Student: This site on human ARAP1 mixes acidic and basic side chains with a few hydrophobic ones, across helices and a loop. How can an antibody Fv compensate those charges for the water they lose?

The target sequence is: ASMGDTLSEQQLGDSDIPVIVYRCVDYITQCGLTSEGIYRKCGQTSKTQRLLESLRQDARSVHLKEGEQHVDDVSSALKRFLRDLPDGLFTRAQRLTWLEASEIEDEEEKVSRYRELLVRLPPVNRATVKALISHLYCVQCFSDTNQMNVHNLAIVFGPTLFQTDGQDYKAGRVVEDLINHYVVVF

The starting Fv is: VH: QVQLQESGPGLVKPSQTLSLTCSFSGFSLSTYGVGVGWIRQPSGKGLEWLAHIYWDDDKYYNPSLKSRLTISKDTSKNQVSLKITSVTAADTAVYFCAHRGWMTGYFDYWGQGTLVTVSS VL: DIQMTQSTSSLSASVGDRVTITCRASQSIRSSLNWYQQKPGKAVKLLIYYASSLESGVPSRFSGSGSGTDYTLTISSLQQEDFATYFCHQDYRLPYTFGQGTKLEIK

Tutor: It needs well-placed polar partners. All structures and effects here are model predictions, untested by experiment. Numbering is sequential along each chain; binder residues carry VH or VL, and the rest are the target's.

Initially, E68 forms a salt bridge with VH R100 and hydrogen bonds with VH H52, VH Y54 and VL Y96. VH D56 pairs with R50, VH D58 with K47, and VL D91 with K65.

Student: What does VH G35A/M103L do?

Tutor: It ranks worse, so the start remains the parent sequence. In CDR-H3, VH L103 lies against V62 as methionine does, but loses the backbone hydrogen bond to H63. VH position 35, in CDR-H1, has no lasting target contact either way. This variant cannot separate their effects.

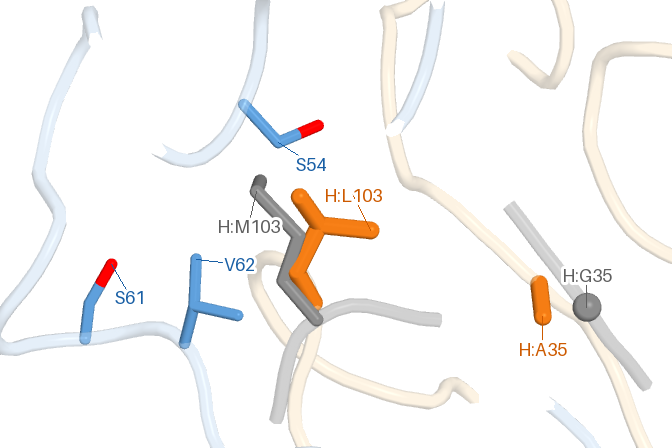
VH G35A/M103L near S54, S61 and V62, with old side chains gray, new ones orange and target residues blue. Throughout, dashed lines are the polar contacts of just the one model drawn; a bond that most other predictions lack is treated as absent in the text.

Student: And VH V34M/M103L with VL S32N?

Tutor: This is predicted to bind better and becomes the parent sequence. Here VH L103 keeps the H63 bond and nestles against L51, V62 and Q69. VL N32 hydrogen-bonds to K65, which serine only grazes, while VH position 34 stays off the target. Leucine appears in both variants, so its companions probably matter.

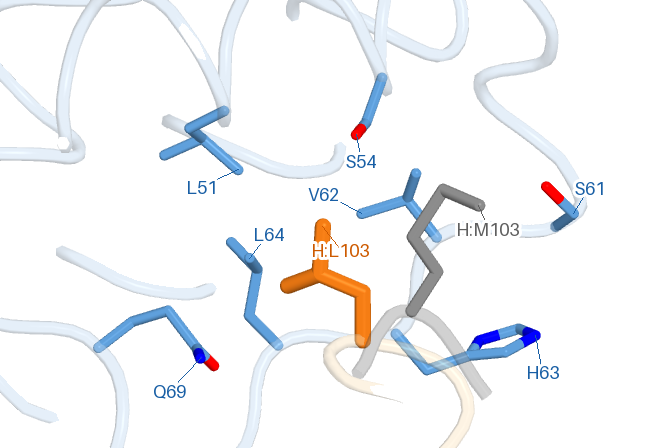
VH M103L among L51, V62, H63 and Q69.

Student: What about VL Y50D/Y96R?

Tutor: It ranks about the same and is not kept. VL D50 retains contact with H63, adding a hydrogen bond there and a salt bridge to K65. VL R96 replaces tyrosine's E68 contacts with salt bridges to E66 and E68. However, VH Y32 loses its hydrogen bonds to R50 and S54. That loss, plus the cost of desolvating charges, may cancel the gains.

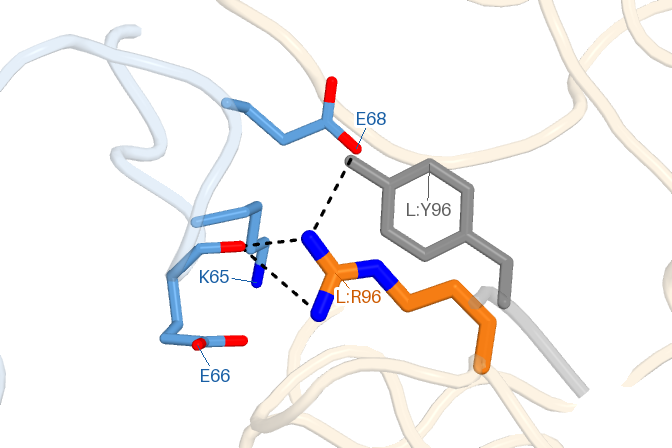
VL Y96R beside K65, E66 and E68.

Student: How does VL S31N/N32Y/H89Q fare?

Tutor: It is computed to be roughly neutral, and the parent sequence stands. VL Y32 trades the K65 hydrogen bond for one to the L64 backbone and lies along H63 to K65; the other two positions make no stable contact. VH W102 gains contacts while VH Y32 lets go of R50 and S54, suggesting an even exchange.

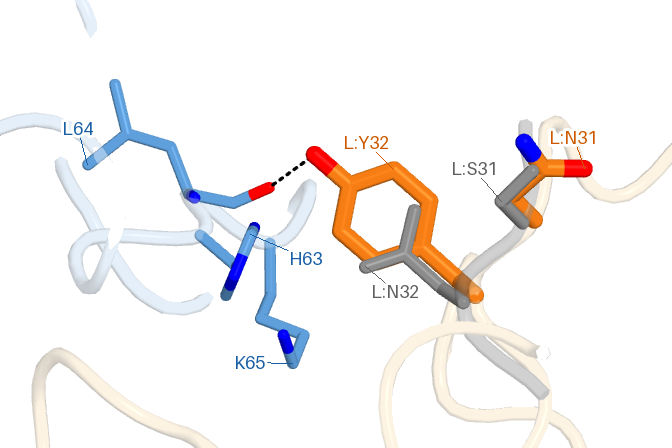
VL S31N/N32Y with H63, L64 and K65.

Student: What happens with VH W55Y/D58W?

Tutor: It ranks far worse and is dropped. In the parent sequence, these CDR-H2 residues rest against R50 and pair with K47. The variant has no reliable pose, so I can only infer that shrinking the ring, replacing the acid with bulk, or both, suits this basic patch poorly.

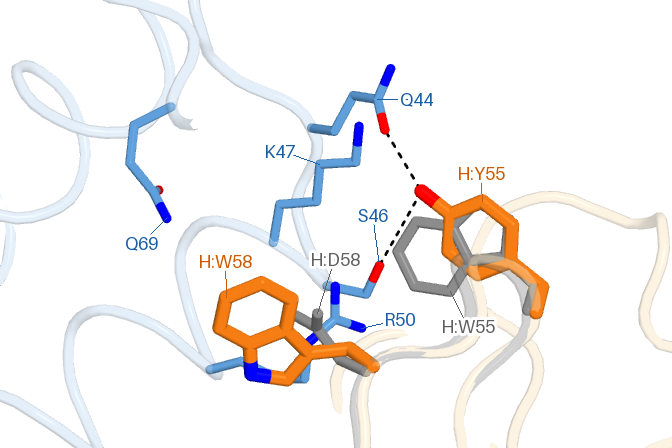
VH W55Y/D58W near K47 and R50, with the old binder overlaid on the new pose.

Student: And VH T104H with VL N32S?

Tutor: This is expected to enhance affinity slightly, and both mutations carry forward. VH H104 contacts S61 and hydrogen-bonds to its backbone, where threonine only brushes it. VL S32 gives up the K65 bond, while VH D56 settles against R50. The gains may narrowly outweigh the loss.

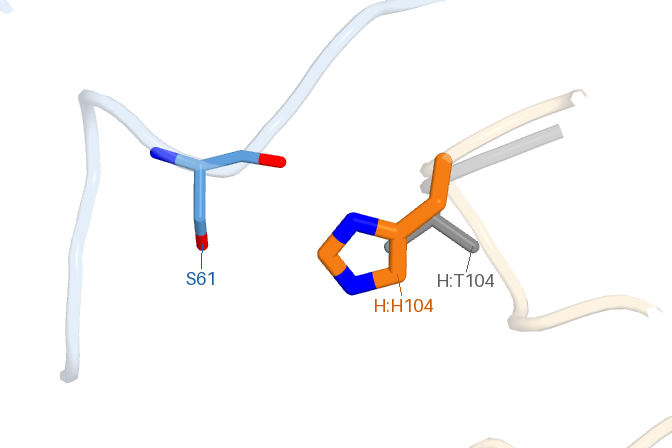
VH T104H beside S61.

Student: What does VH Y54R do alone?

Tutor: It is computed to be strongly unfavorable, so tyrosine stays. The tyrosine both presses against E68 and hydrogen-bonds to it; arginine yields no dependable pose. Its charge looks complementary, but E68 already pairs with VH R100, so another cation may crowd the site.

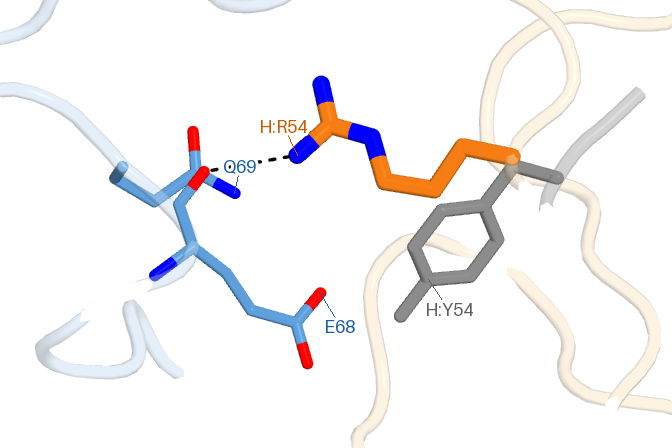
VH Y54R with E68 and Q69.

Student: What about VH W102F?

Tutor: It ranks slightly better and becomes the parent sequence. Tryptophan rests on R50 and L51, whereas the smaller phenylalanine only skims R50, S54 and Q69. VH L103 gains L64, and VH H104 loosens from S61. These contacts do not clearly explain the gain.

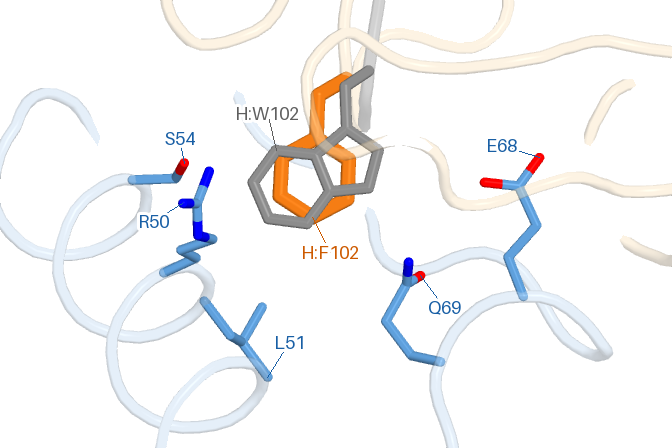
VH W102F near R50, L51, S54 and Q69.

Student: And VH F102D/L103S with VL D91W/Y92F?

Tutor: That variant is predicted to bind far worse and is discarded. It removes the leucine lying against V62 and L64 and the acid paired with K65, and alters the residue whose backbone bonds to E66. Lost hydrophobic contact and charge pairing are plausible causes, but no pose is trustworthy and no mutation is isolated.

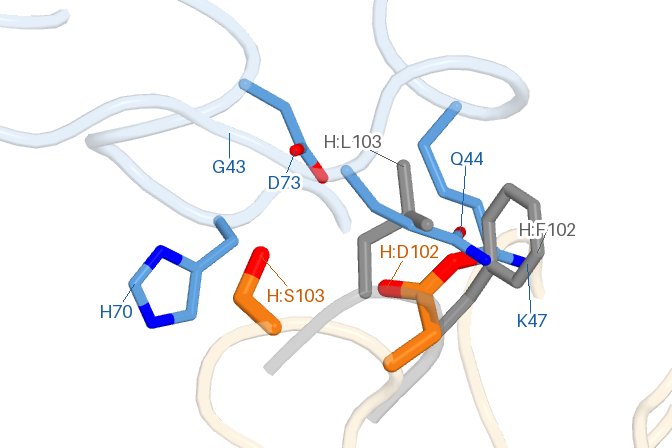
VH F102D/L103S near Q44, K47, H70 and D73, with the old binder overlaid on the new pose.

Student: How about VH F102W/H104T with VL S28D/H89Q?

Tutor: It is computed to be favorable, giving a new parent sequence. VH W102 again rests on R50, VH T104 grazes S61 and K65 much as histidine does, and VH L103 loses L64. Neither VL position holds the target before or after. Since the VH mutations undo earlier slight gains, the VL pair may help indirectly, though the contacts do not show how.

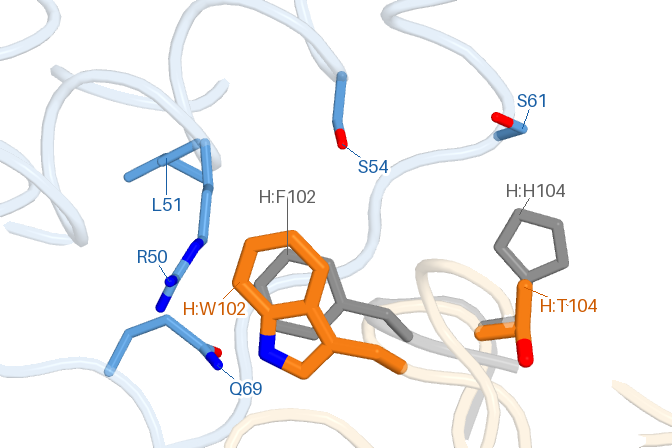
VH F102W/H104T near R50, L51 and S61.

Student: What of VH N62S with VL D28S?

Tutor: It is expected to reduce affinity slightly and is not adopted. Neither the VH framework position nor the CDR-L1 position has a persistent target contact in either form, so contacts leave this unexplained.

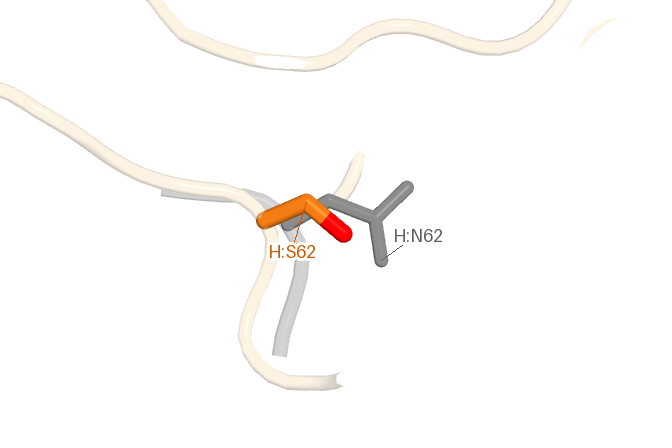
VH N62S, with no target residue close enough to draw.

Student: And VH Y32H with VL L94N/Y96R?

Tutor: It ranks far worse, leaving the parent sequence unchanged. VL N94 loses leucine's backbone bond to E66 and its fit against G67 and E68. VL R96 offers E68 a salt bridge in place of the ring's contacts. VH H32 bonds to S54 instead of the R50 backbone, and VH D56 switches from R50 to K47. VL Y96R also occurs in a neutral variant, which casts suspicion on the other mutations or the combination.

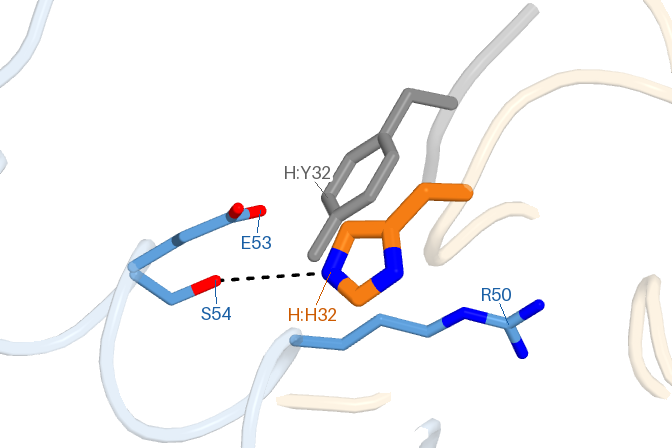
VH Y32H beside R50, E53 and S54.

Student: What does VH Y54R do in this parent sequence?

Tutor: Again it is predicted to bind far worse and is rejected. No credible pose replaces tyrosine's hold on E68. The same result in two backgrounds suggests that charge cannot substitute for this ring and hydroxyl.

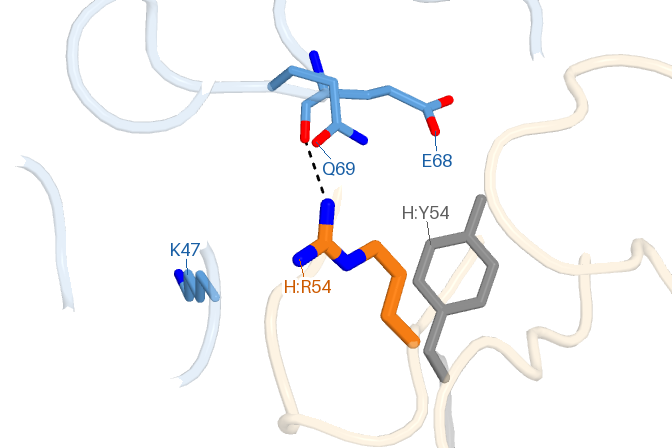
VH Y54R with K47, E68 and Q69.

Student: What about VH T104P with VL D28S?

Tutor: The pair is computed to be unfavorable and is not kept. Proline sits more firmly on S61 than threonine, but neighboring VH L103 loses L51 and its H63 backbone bond. Proline's rigidity may distort the loop, although the VL mutation, which has no steady contact, could contribute.

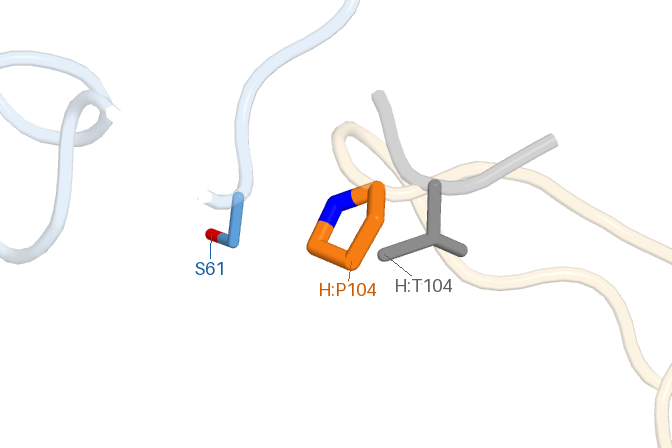
VH T104P beside S61.

Student: And VH W102Y with VL D28S/S32Y?

Tutor: This ranks worse, so the parent sequence stays. VL Y32 adds packing and a hydrogen bond at H63, and VL position 28 remains off the target. But VH Y102 only skims R50, VH D58 loses K47, and VH Y60 loses its E68 backbone bond. Gains on the VL side apparently fail to repay these losses.

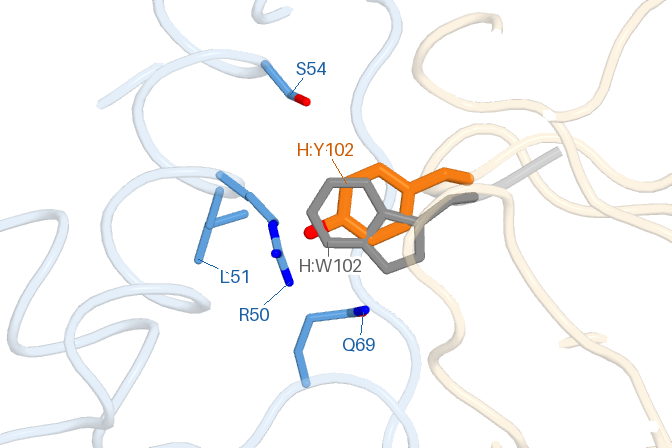
VH W102Y near R50, L51, S54 and Q69.

Student: Which design ranks best overall?

Tutor: The one carrying VH V34M/M103L and VL S28D/H89Q. It is predicted to bind far better than the start, with a confidently modelled interface.

Its sequence is: VH: QVQLQESGPGLVKPSQTLSLTCSFSGFSLSTYGMGVGWIRQPSGKGLEWLAHIYWDDDKYYNPSLKSRLTISKDTSKNQVSLKITSVTAADTAVYFCAHRGWLTGYFDYWGQGTLVTVSS VL: DIQMTQSTSSLSASVGDRVTITCRASQDIRSSLNWYQQKPGKAVKLLIYYASSLESGVPSRFSGSGSGTDYTLTISSLQQEDFATYFCQQDYRLPYTFGQGTKLEIK

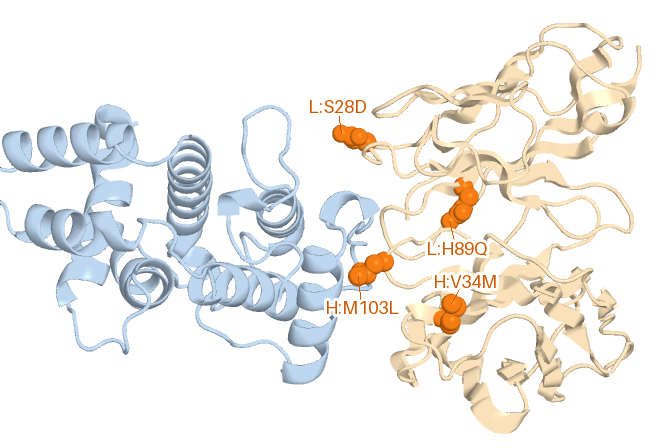
The final complex, with target pale blue, binder pale orange and side chains differing from the start as orange spheres.

Student: What does this target want from a binder?

Tutor: The predictions favor surrounding E68 with the cation VH R100 and hydrogen-bonding rings at VH H52, VL Y96 and especially VH Y54. They favor acids at VH 56, VH 58 and VL 91 facing R50, K47 and K65, and aromatics near R50, with tryptophan or phenylalanine acceptable at VH 102. Leucines at VH 103 and VL 94 supply nonpolar contact while their backbones bond to the target loop. VL D28 may help, though it is never isolated.

They disfavor arginine at VH 54, and combinations that replace those acids with bulky rings, make those leucines polar or put proline at VH 104. New contacts seem to offer little when established ones are lost in return.